Interviewer: The target is a DUF952 domain-containing protein from Litorimonas, possibly just one domain of it: MSEIKIAYKILTQAEWGEFIQEMEFEGTELDFEDGFIHMSAEDQVQETLHTHFTGGGTLVIVKLSLERPELDIKWEESRNGEKFPHAYSKLTMDDVLSYRKLLPDRNGRYVFEVN

The starting design is a 72-residue minibinder: DFAEEFERLVDEIREYFEENKDELSEEEIERMKRRIQRLIKELDDYPDDEDVQIVFRRAVRLFNEVVRELRR

Computed backbone of the complex, before any changes:
């Protein structure tokens, strides 16, 4: 059986616009600081939103295929010892399966619903 | 519907590219690349439409195929 082949990247509208403009994605500012692109598995997205994204504007939740062989994906421990998908390579727009735009609620919180 | 209109445009570009790619100048391929990229940006205005998301991915794939032709 294949390993998990789907991950999600949370971007601001500006970051998403830049991804579309360049057709490639090299990372957010934090990703550059850490040396890899931070991503989340499906069941990790909500906690990532809760922990790291508050009070902002519209976010873009990008669903990505991890199947392209040029991707350098490593599942590494991060918060709570849980493993998260990290890309040590660029993402491309070909990797994007779909995206959703999320508005924050009245309290500045984002809710991600699968399906 | 929007998705059908965009799909028709993407399909027209793909058909023309496939039929003529050995004859297209670099300048013509560049114009095609820019046209596809504009379509991708327009499709982004309709994120909640599943049919538009499908056309978005098709446009992206076509863009990359056209870019590969420039690099031959």
């Amino acid at each position: 059986m294949s390993e998990i082949k789907i991950a999600y990247k949370i971007l601001t509208q500006a970051e998403w616009g830049e991804f579309i403009q360049e057709m490639e994605f090299e990372g957010t500012e934090l990703d550059f600081e850490d040396g890899f692109i931070h991503m989340s598995a499906e069941d990790q997205v909500q906690e990532t939103l809760h922990t790291h994204f508050t009070g902002g504007g519209t976010l873009v939740i990008v669903k990505l295929s991890l199947e392209r062989p040029e991707l350098d994906i490593k599942w590494e421990e991060s918060r709570n010892g849980e493993k998260f998908p990290h890309a040590y390579s660029k993402l491309t727009m070909d990797d994007v399966l779909s995206y959703r735009k999320l508005l924050p609620d009245r309290n500045g919180r984002y809710v991600f619903e699968v399906n | 519907d929007f998705a059908e209109e965009f799909e028709r445009l993407v399909d027209e570009i793909r058909e023309y590219f496939e039929e003529n790619k050995d004859e297209l100048s670099e300048e013509e391929i560049e114009r095609m690349k820019r046209r596809i990229q504009r379509l991708i940006k327009e499709l982004d205005d309709y994120p909640d439409d599943e049919d538009v998301q499908i056309v978005f991915r098709r446009a992206v794939r076509l863009f990359n195929e056209v870019v590969r032709e420039l690099r031959r």

How does it sit?

Designer: Its second and third helices lie against the target. From helix 2, the binder's Gln37 and Lys41 hydrogen-bond to the target's Gln21, while Asp44 reaches the target's Trp16, Ile20 and Lys101. From helix 3, Gln53 and Arg57 meet the target strand spanning Leu97 to Tyr99, and Phe56, Val60 and Phe63 cover a largely hydrophobic patch around the target's Trp16, Met23 and Met93. All structures and binding effects here are predictions, not measurements.

Interviewer: What happens with Phe56→Tyr and Phe63→Tyr together?

Designer: The mutant scores far below the starting design, with no reliable pose. In helix 3, Phe56 normally rests against the target's Trp16, Met93 and Tyr99, and Phe63 against Met23. An added hydroxyl may be hard to accommodate in such greasy surroundings, but either mutation could be responsible.

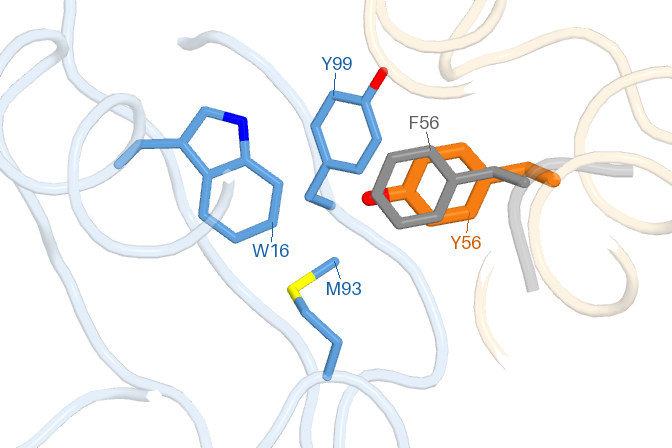
Phe56→Tyr beside the target's Trp16, Met93 and Tyr99, with the old side chain gray, the new one orange and target residues blue. The close-ups each come from a single predicted structure, whose polar contacts are dashed; a bond that most other predictions lack is treated as absent in the text.

Interviewer: And Phe63→His alone?

Designer: Computed binding hardly moves. Histidine lies against the target's Met23 as phenylalanine does, suggesting that a smaller, more polar ring can serve here. The parent sequence, meaning the best so far, remains the starting design.

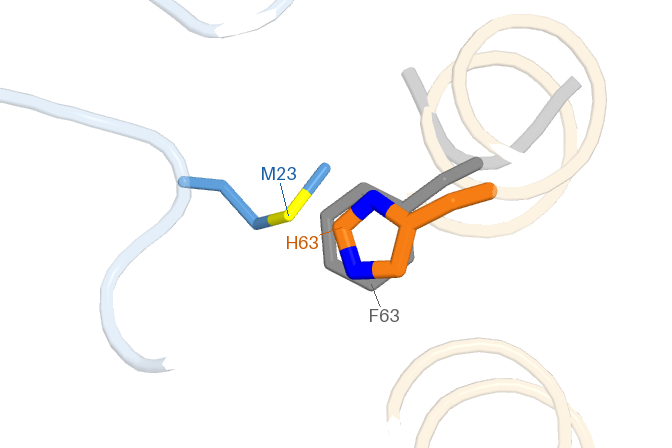
Phe63→His with the target's Met23.

Interviewer: What about Phe6→Tyr, in helix 1?

Designer: It is predicted to strengthen binding and joins the parent sequence. Neither ring makes lasting contact with the target. The binder's Asp44 gains packing against the target's Trp16, but that also happens in the neutral Phe63→His mutant, so the contacts don't explain the gain.

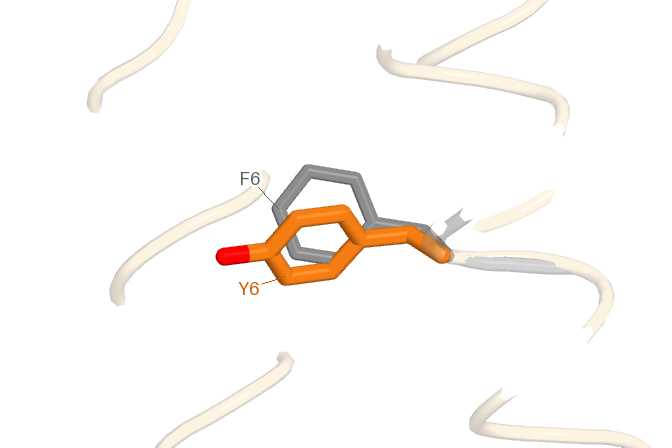
Phe6→Tyr, with no target residue near enough to draw.

Interviewer: How does Gln53→Asn fare?

Designer: It comes out far behind in the prediction, and its placement is uncertain. In the parent sequence, this helix 3 glutamine leans on the target's Ser98 and Tyr99 and hydrogen-bonds to the Tyr99 backbone. Asparagine has the same amide on a shorter arm, which may not reach comfortably in this setting.

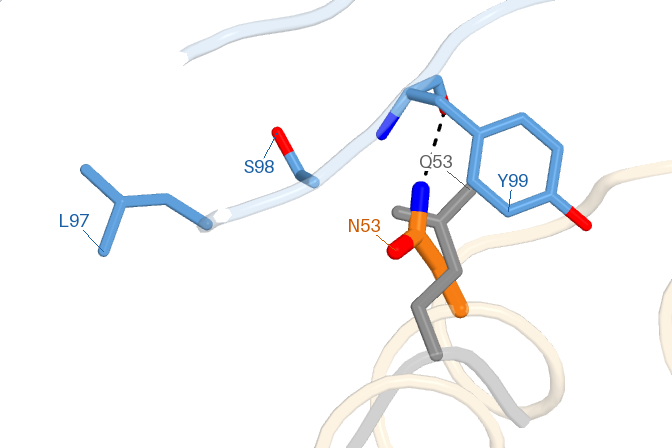
Gln53→Asn near the target's Leu97, Ser98 and Tyr99.

Interviewer: In the loop between helices 2 and 3, what does Asp48→Ile do?

Designer: Computed binding drops sharply, leaving no dependable pose. In the current parent sequence, Asp48 hydrogen-bonds to the backbone of the target's Lys101. Isoleucine's hydrocarbon side chain can't form such a bond, which may be part of the cost.

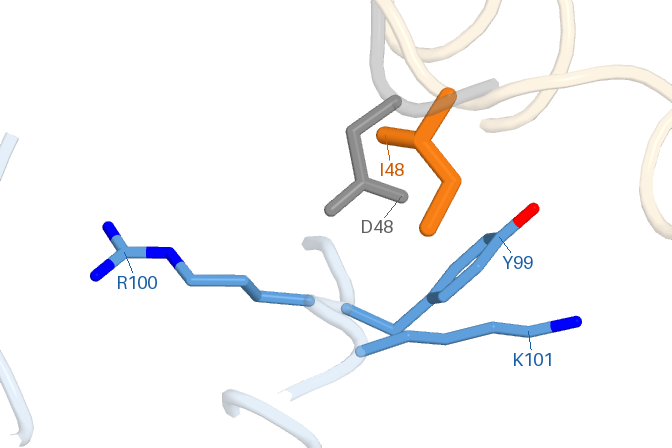
Asp48→Ile by the target's Tyr99, Arg100 and Lys101.

Interviewer: And Asp48→Val?

Designer: That scores below the parent sequence, though less drastically. Valine trades the hydrogen bond for packing against the target's Tyr99. Being smaller than isoleucine, it may fit more easily, but the new contact apparently doesn't repay the loss.

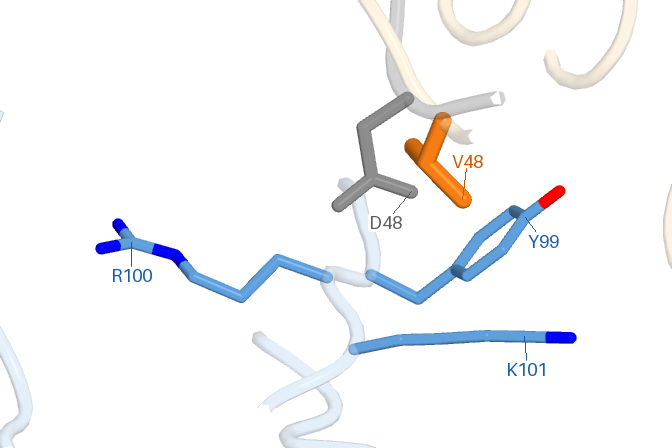
Asp48→Val by the target's Tyr99, Arg100 and Lys101.

Interviewer: Suppose Lys41→Trp, Asp44→Leu and Asp48→Val come together.

Designer: They are predicted to weaken binding greatly, and no convincing complex emerges. They remove the side chains that hydrogen-bond to the target's Gln21, Trp16 and Lys101, along with Asp44's salt bridge to Lys101. Losing so many polar links at once is a plausible cause, though I can't divide the blame.

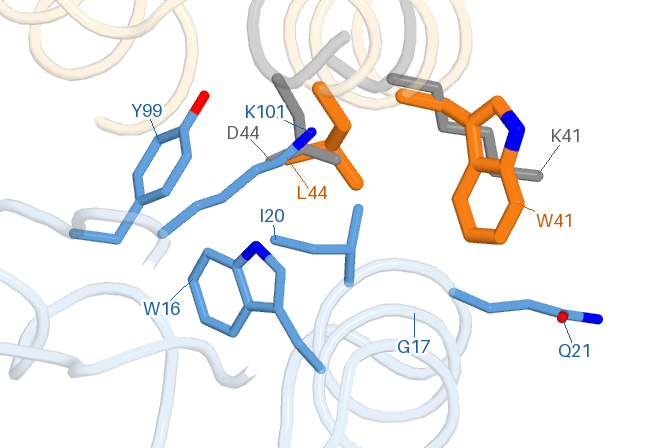
Asp44→Leu and Lys41→Trp among the target's Trp16, Ile20, Gln21, Tyr99 and Lys101.

Interviewer: What about Asp44→Glu, which keeps the charge?

Designer: Computed binding goes down. Glutamate retains the hydrogen bond to the target's Trp16 and the salt bridge to Lys101, and even touches Tyr99. However, the backbone hydrogen bond to Lys101 disappears, as does the binder's Gln37 bond to the target's Ile20 backbone. The extra carbon may nudge helix 2 out of position.

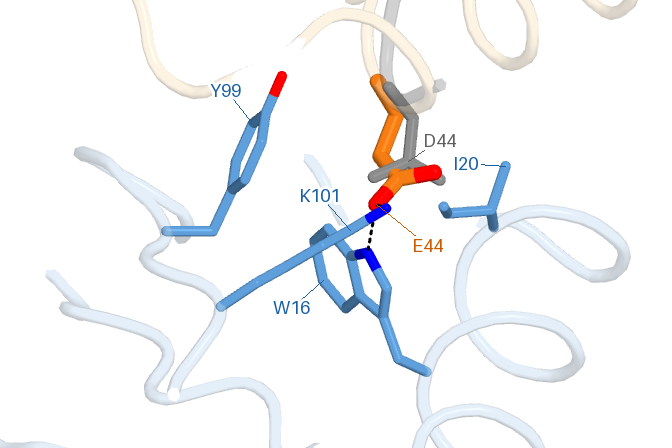
Eye-level with the target's Trp16, Ile20, Tyr99 and Lys101 is Asp44→Glu.

Interviewer: How does Gln53→Ser compare?

Designer: It scores far below the parent sequence and has no trustworthy pose. Serine is much shorter than glutamine, so it may miss both the target's Tyr99 backbone and the packing along that strand. On this parent sequence, both shorter replacements fare poorly.

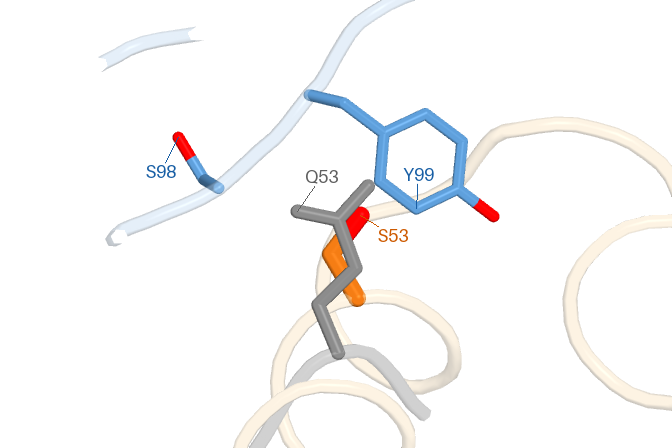
Gln53→Ser next to the target's Ser98 and Tyr99.

Interviewer: What is the effect of Arg57→Gly?

Designer: The prediction puts it far behind, without a settled binding position. Arginine's long side chain rests on the target's Leu97. Glycine removes that surface and also tends to destabilize helices, so both the contact and helix 3 itself could suffer.

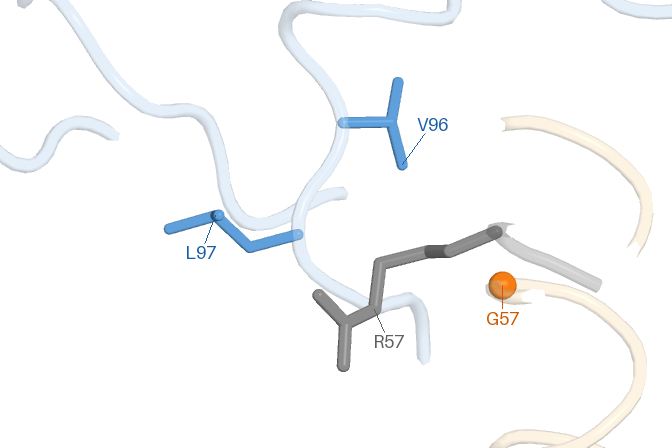
Arg57→Gly near the target's Val96 and Leu97.

Interviewer: And Leu43→Ile, in helix 2?

Designer: Computed binding falls steeply. Both side chains only graze the target's Tyr99, and the one contact lost is the binder's Gln37 hydrogen bond to the Ile20 backbone. Isoleucine branches closer to the main chain and might shift the helix, but the contacts hardly account for so large a drop.

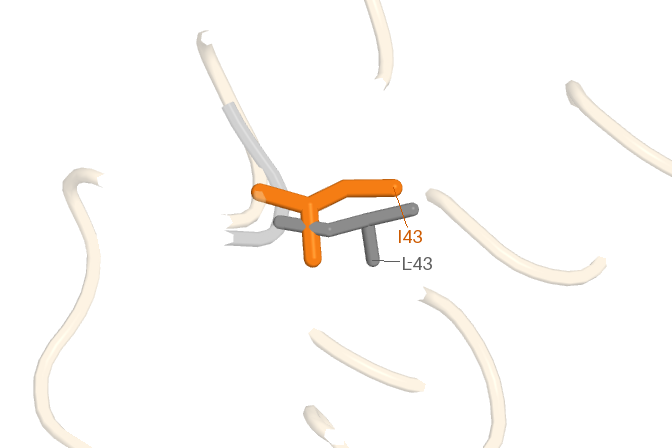
Leu43→Ile, with no target residue within drawing range.

Interviewer: What comes of combining Gln37→Leu, Asp48→Val and Phe63→His?

Designer: This mutant comes out ahead in the prediction, and all three mutations enter the parent sequence. Leu37 replaces hydrogen bonds to the backbone of the target's Ile20 and Gln21 with packing against those residues. Val48 lies on Tyr99, and His63 stays on Met23. The binder's Phe56 also gains contact with Ile20, while Asp44 loses its packing on Trp16.

Interviewer: Can you credit any one of them?

Designer: Not firmly. Separately, Val48 scores lower and His63 is neutral, which points toward Leu37, a good chemical match for the target's Ile20. But Leu37 never appears alone, so the gain may need the combination.

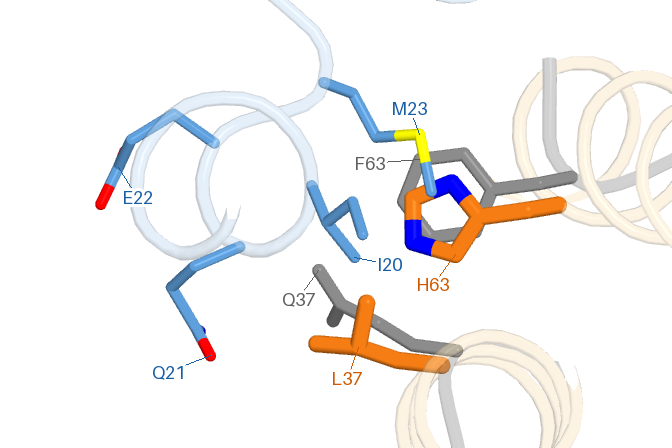
Gln37→Leu and Phe63→His along the target's Ile20, Gln21, Glu22 and Met23.

Interviewer: What does Gln53→Asn do on this parent sequence?

Designer: Here it is predicted to strengthen binding, and it is kept. Asparagine preserves the packing on the target's Ser98 and Tyr99 and the hydrogen bond to the Tyr99 backbone, while the binder's Val48 gains contact with Arg100. The three preceding mutations may seat the binder so that a shorter amide suffices. Its earlier result evidently depends on the surrounding sequence.

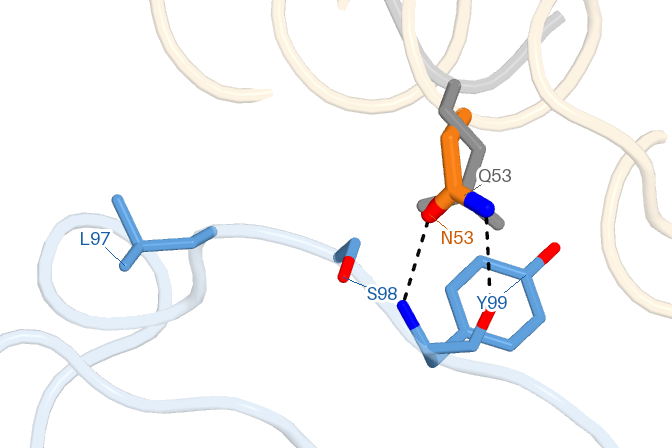
Gln53→Asn alongside the target's Leu97, Ser98 and Tyr99.

Interviewer: How about Asp44→Pro with Asn64→Ser?

Designer: The pair scores far below the parent sequence, and the pose becomes unreliable. Proline removes the charge facing the target's Lys101 and lacks the backbone hydrogen that helices use for bonding. That makes it my main suspect, although the mutant also alters Asn64, the helix 3 partner of the target's Asp94.

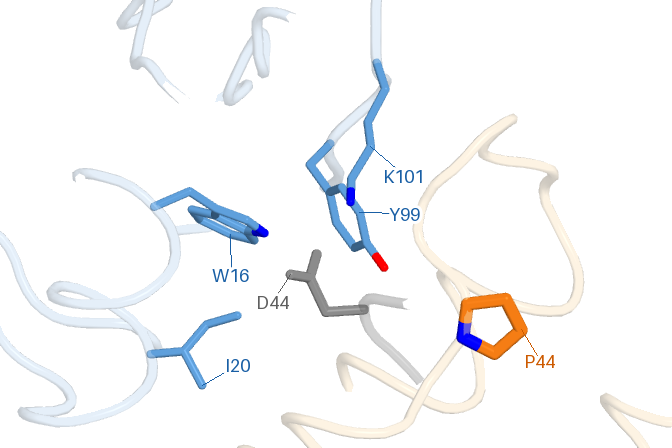
Asp44→Pro, laid onto the earlier design's pose, with the target's Trp16, Ile20, Tyr99 and Lys101.

Interviewer: And Phe56→Leu with Arg57→Lys?

Designer: Computed binding goes down a long way, with no clear docking position. Phe56 now touches the target's Trp16, Ile20, Met93 and Tyr99, and leucine may be too small to span them. Lysine keeps arginine's charge but could lie differently on Leu97. Their effects can't be separated.

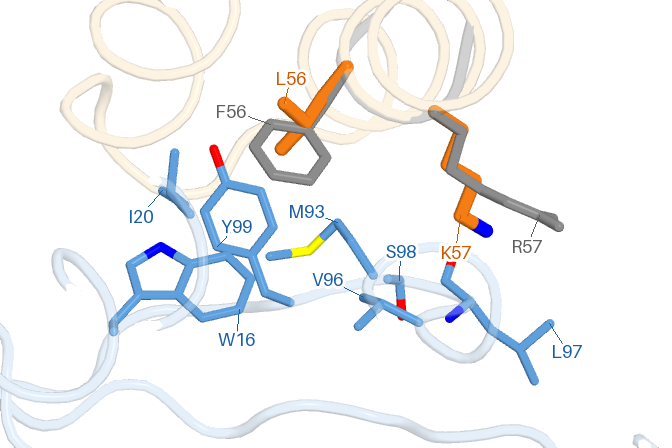
Phe56→Leu and Arg57→Lys, overlaid on the earlier design's pose, near the target's Trp16, Ile20, Met93, Leu97 and Tyr99.

Interviewer: Where does Asp44→Leu with Asn64→Lys land?

Designer: Behind the parent sequence in the prediction. Leu44 packs against the target's Trp16, Ile20 and Tyr99 and keeps the backbone bond to Lys101, but loses the Trp16 hydrogen bond and the salt bridge. Lys64 forms a salt bridge with the target's Asp94 in place of a hydrogen bond, and the binder's Asn53 loses its packing on Tyr99. The new contacts seem not to compensate, though either mutation may contribute to the decline.

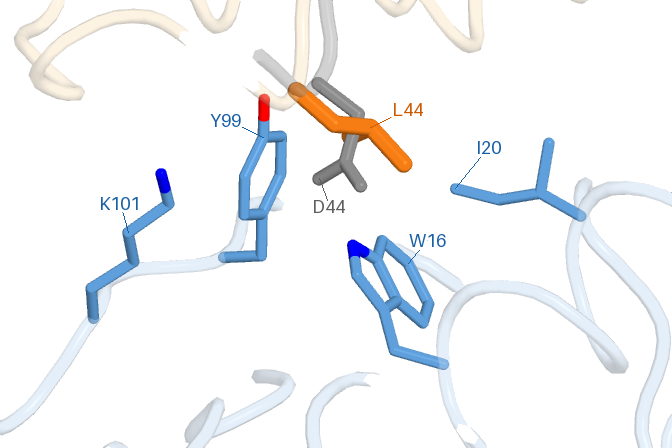
Asp44→Leu amid the target's Trp16, Ile20, Tyr99 and Lys101.

Interviewer: What about Leu43→Ile with Asn64→Ser?

Designer: This mutant scores above the parent sequence, and both mutations stay. Ser64 keeps the hydrogen bond to the target's Asp94 using a smaller side chain, and Ile43 still only brushes Tyr99. The contacts offer no clear reason for the gain. Isoleucine's earlier penalty coincides with a lost Gln37 bond, which no longer applies with Leu37, but that link is speculative.

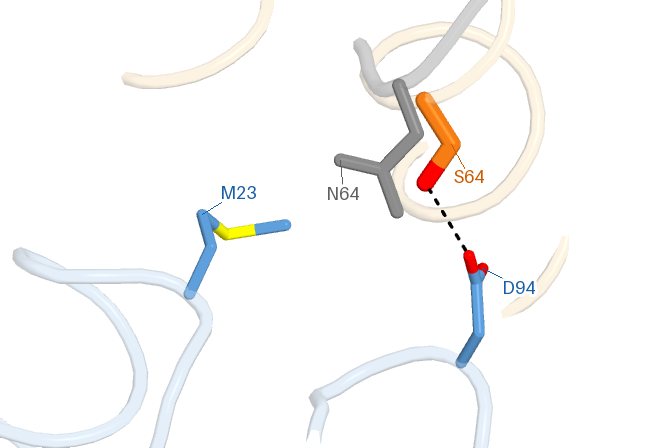
Asn64→Ser near the target's Met23 and Asp94.

Interviewer: Which design is best overall?

Designer: That last mutant, which scores far above the start and has a confidently predicted interface. It carries Phe6→Tyr, Gln37→Leu, Leu43→Ile, Asp48→Val, Gln53→Asn, Phe63→His and Asn64→Ser.

Its sequence is: DFAEEYERLVDEIREYFEENKDELSEEEIERMKRRILRLIKEIDDYPVDEDVNIVFRRAVRLHSEVVRELRR

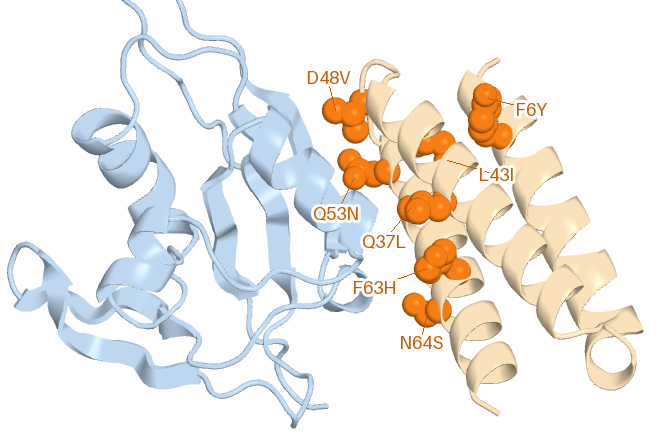
The final complex, with the target pale blue, the binder pale orange and side chains that differ from the start as orange spheres.

Interviewer: So what does this target want from a binder?

Designer: The predictions favor a hydrophobic center flanked by well-placed polar groups. The binder's Phe56 covers the target's Trp16, Ile20, Met93 and Tyr99, with Leu37 on Ile20, and Ile40, Val60 and a ring at position 63 on Met23. Around these, they favor Asp44 for the target's Trp16 and Lys101, an amide at 53 for the Tyr99 backbone, Arg57 against Leu97, and a small hydrogen-bonding side chain at 64 for Asp94.

They argue against lengthening Asp44 or removing its charge, and against isoleucine at 48, serine at 53 or glycine at 57. Both mutants that replace Phe56 also fall far behind, though each has a second mutation. Val48, Asn53 and Ile43 each lower computed binding alone on an earlier parent sequence, yet all belong to the best design, so they are favored only in the right company.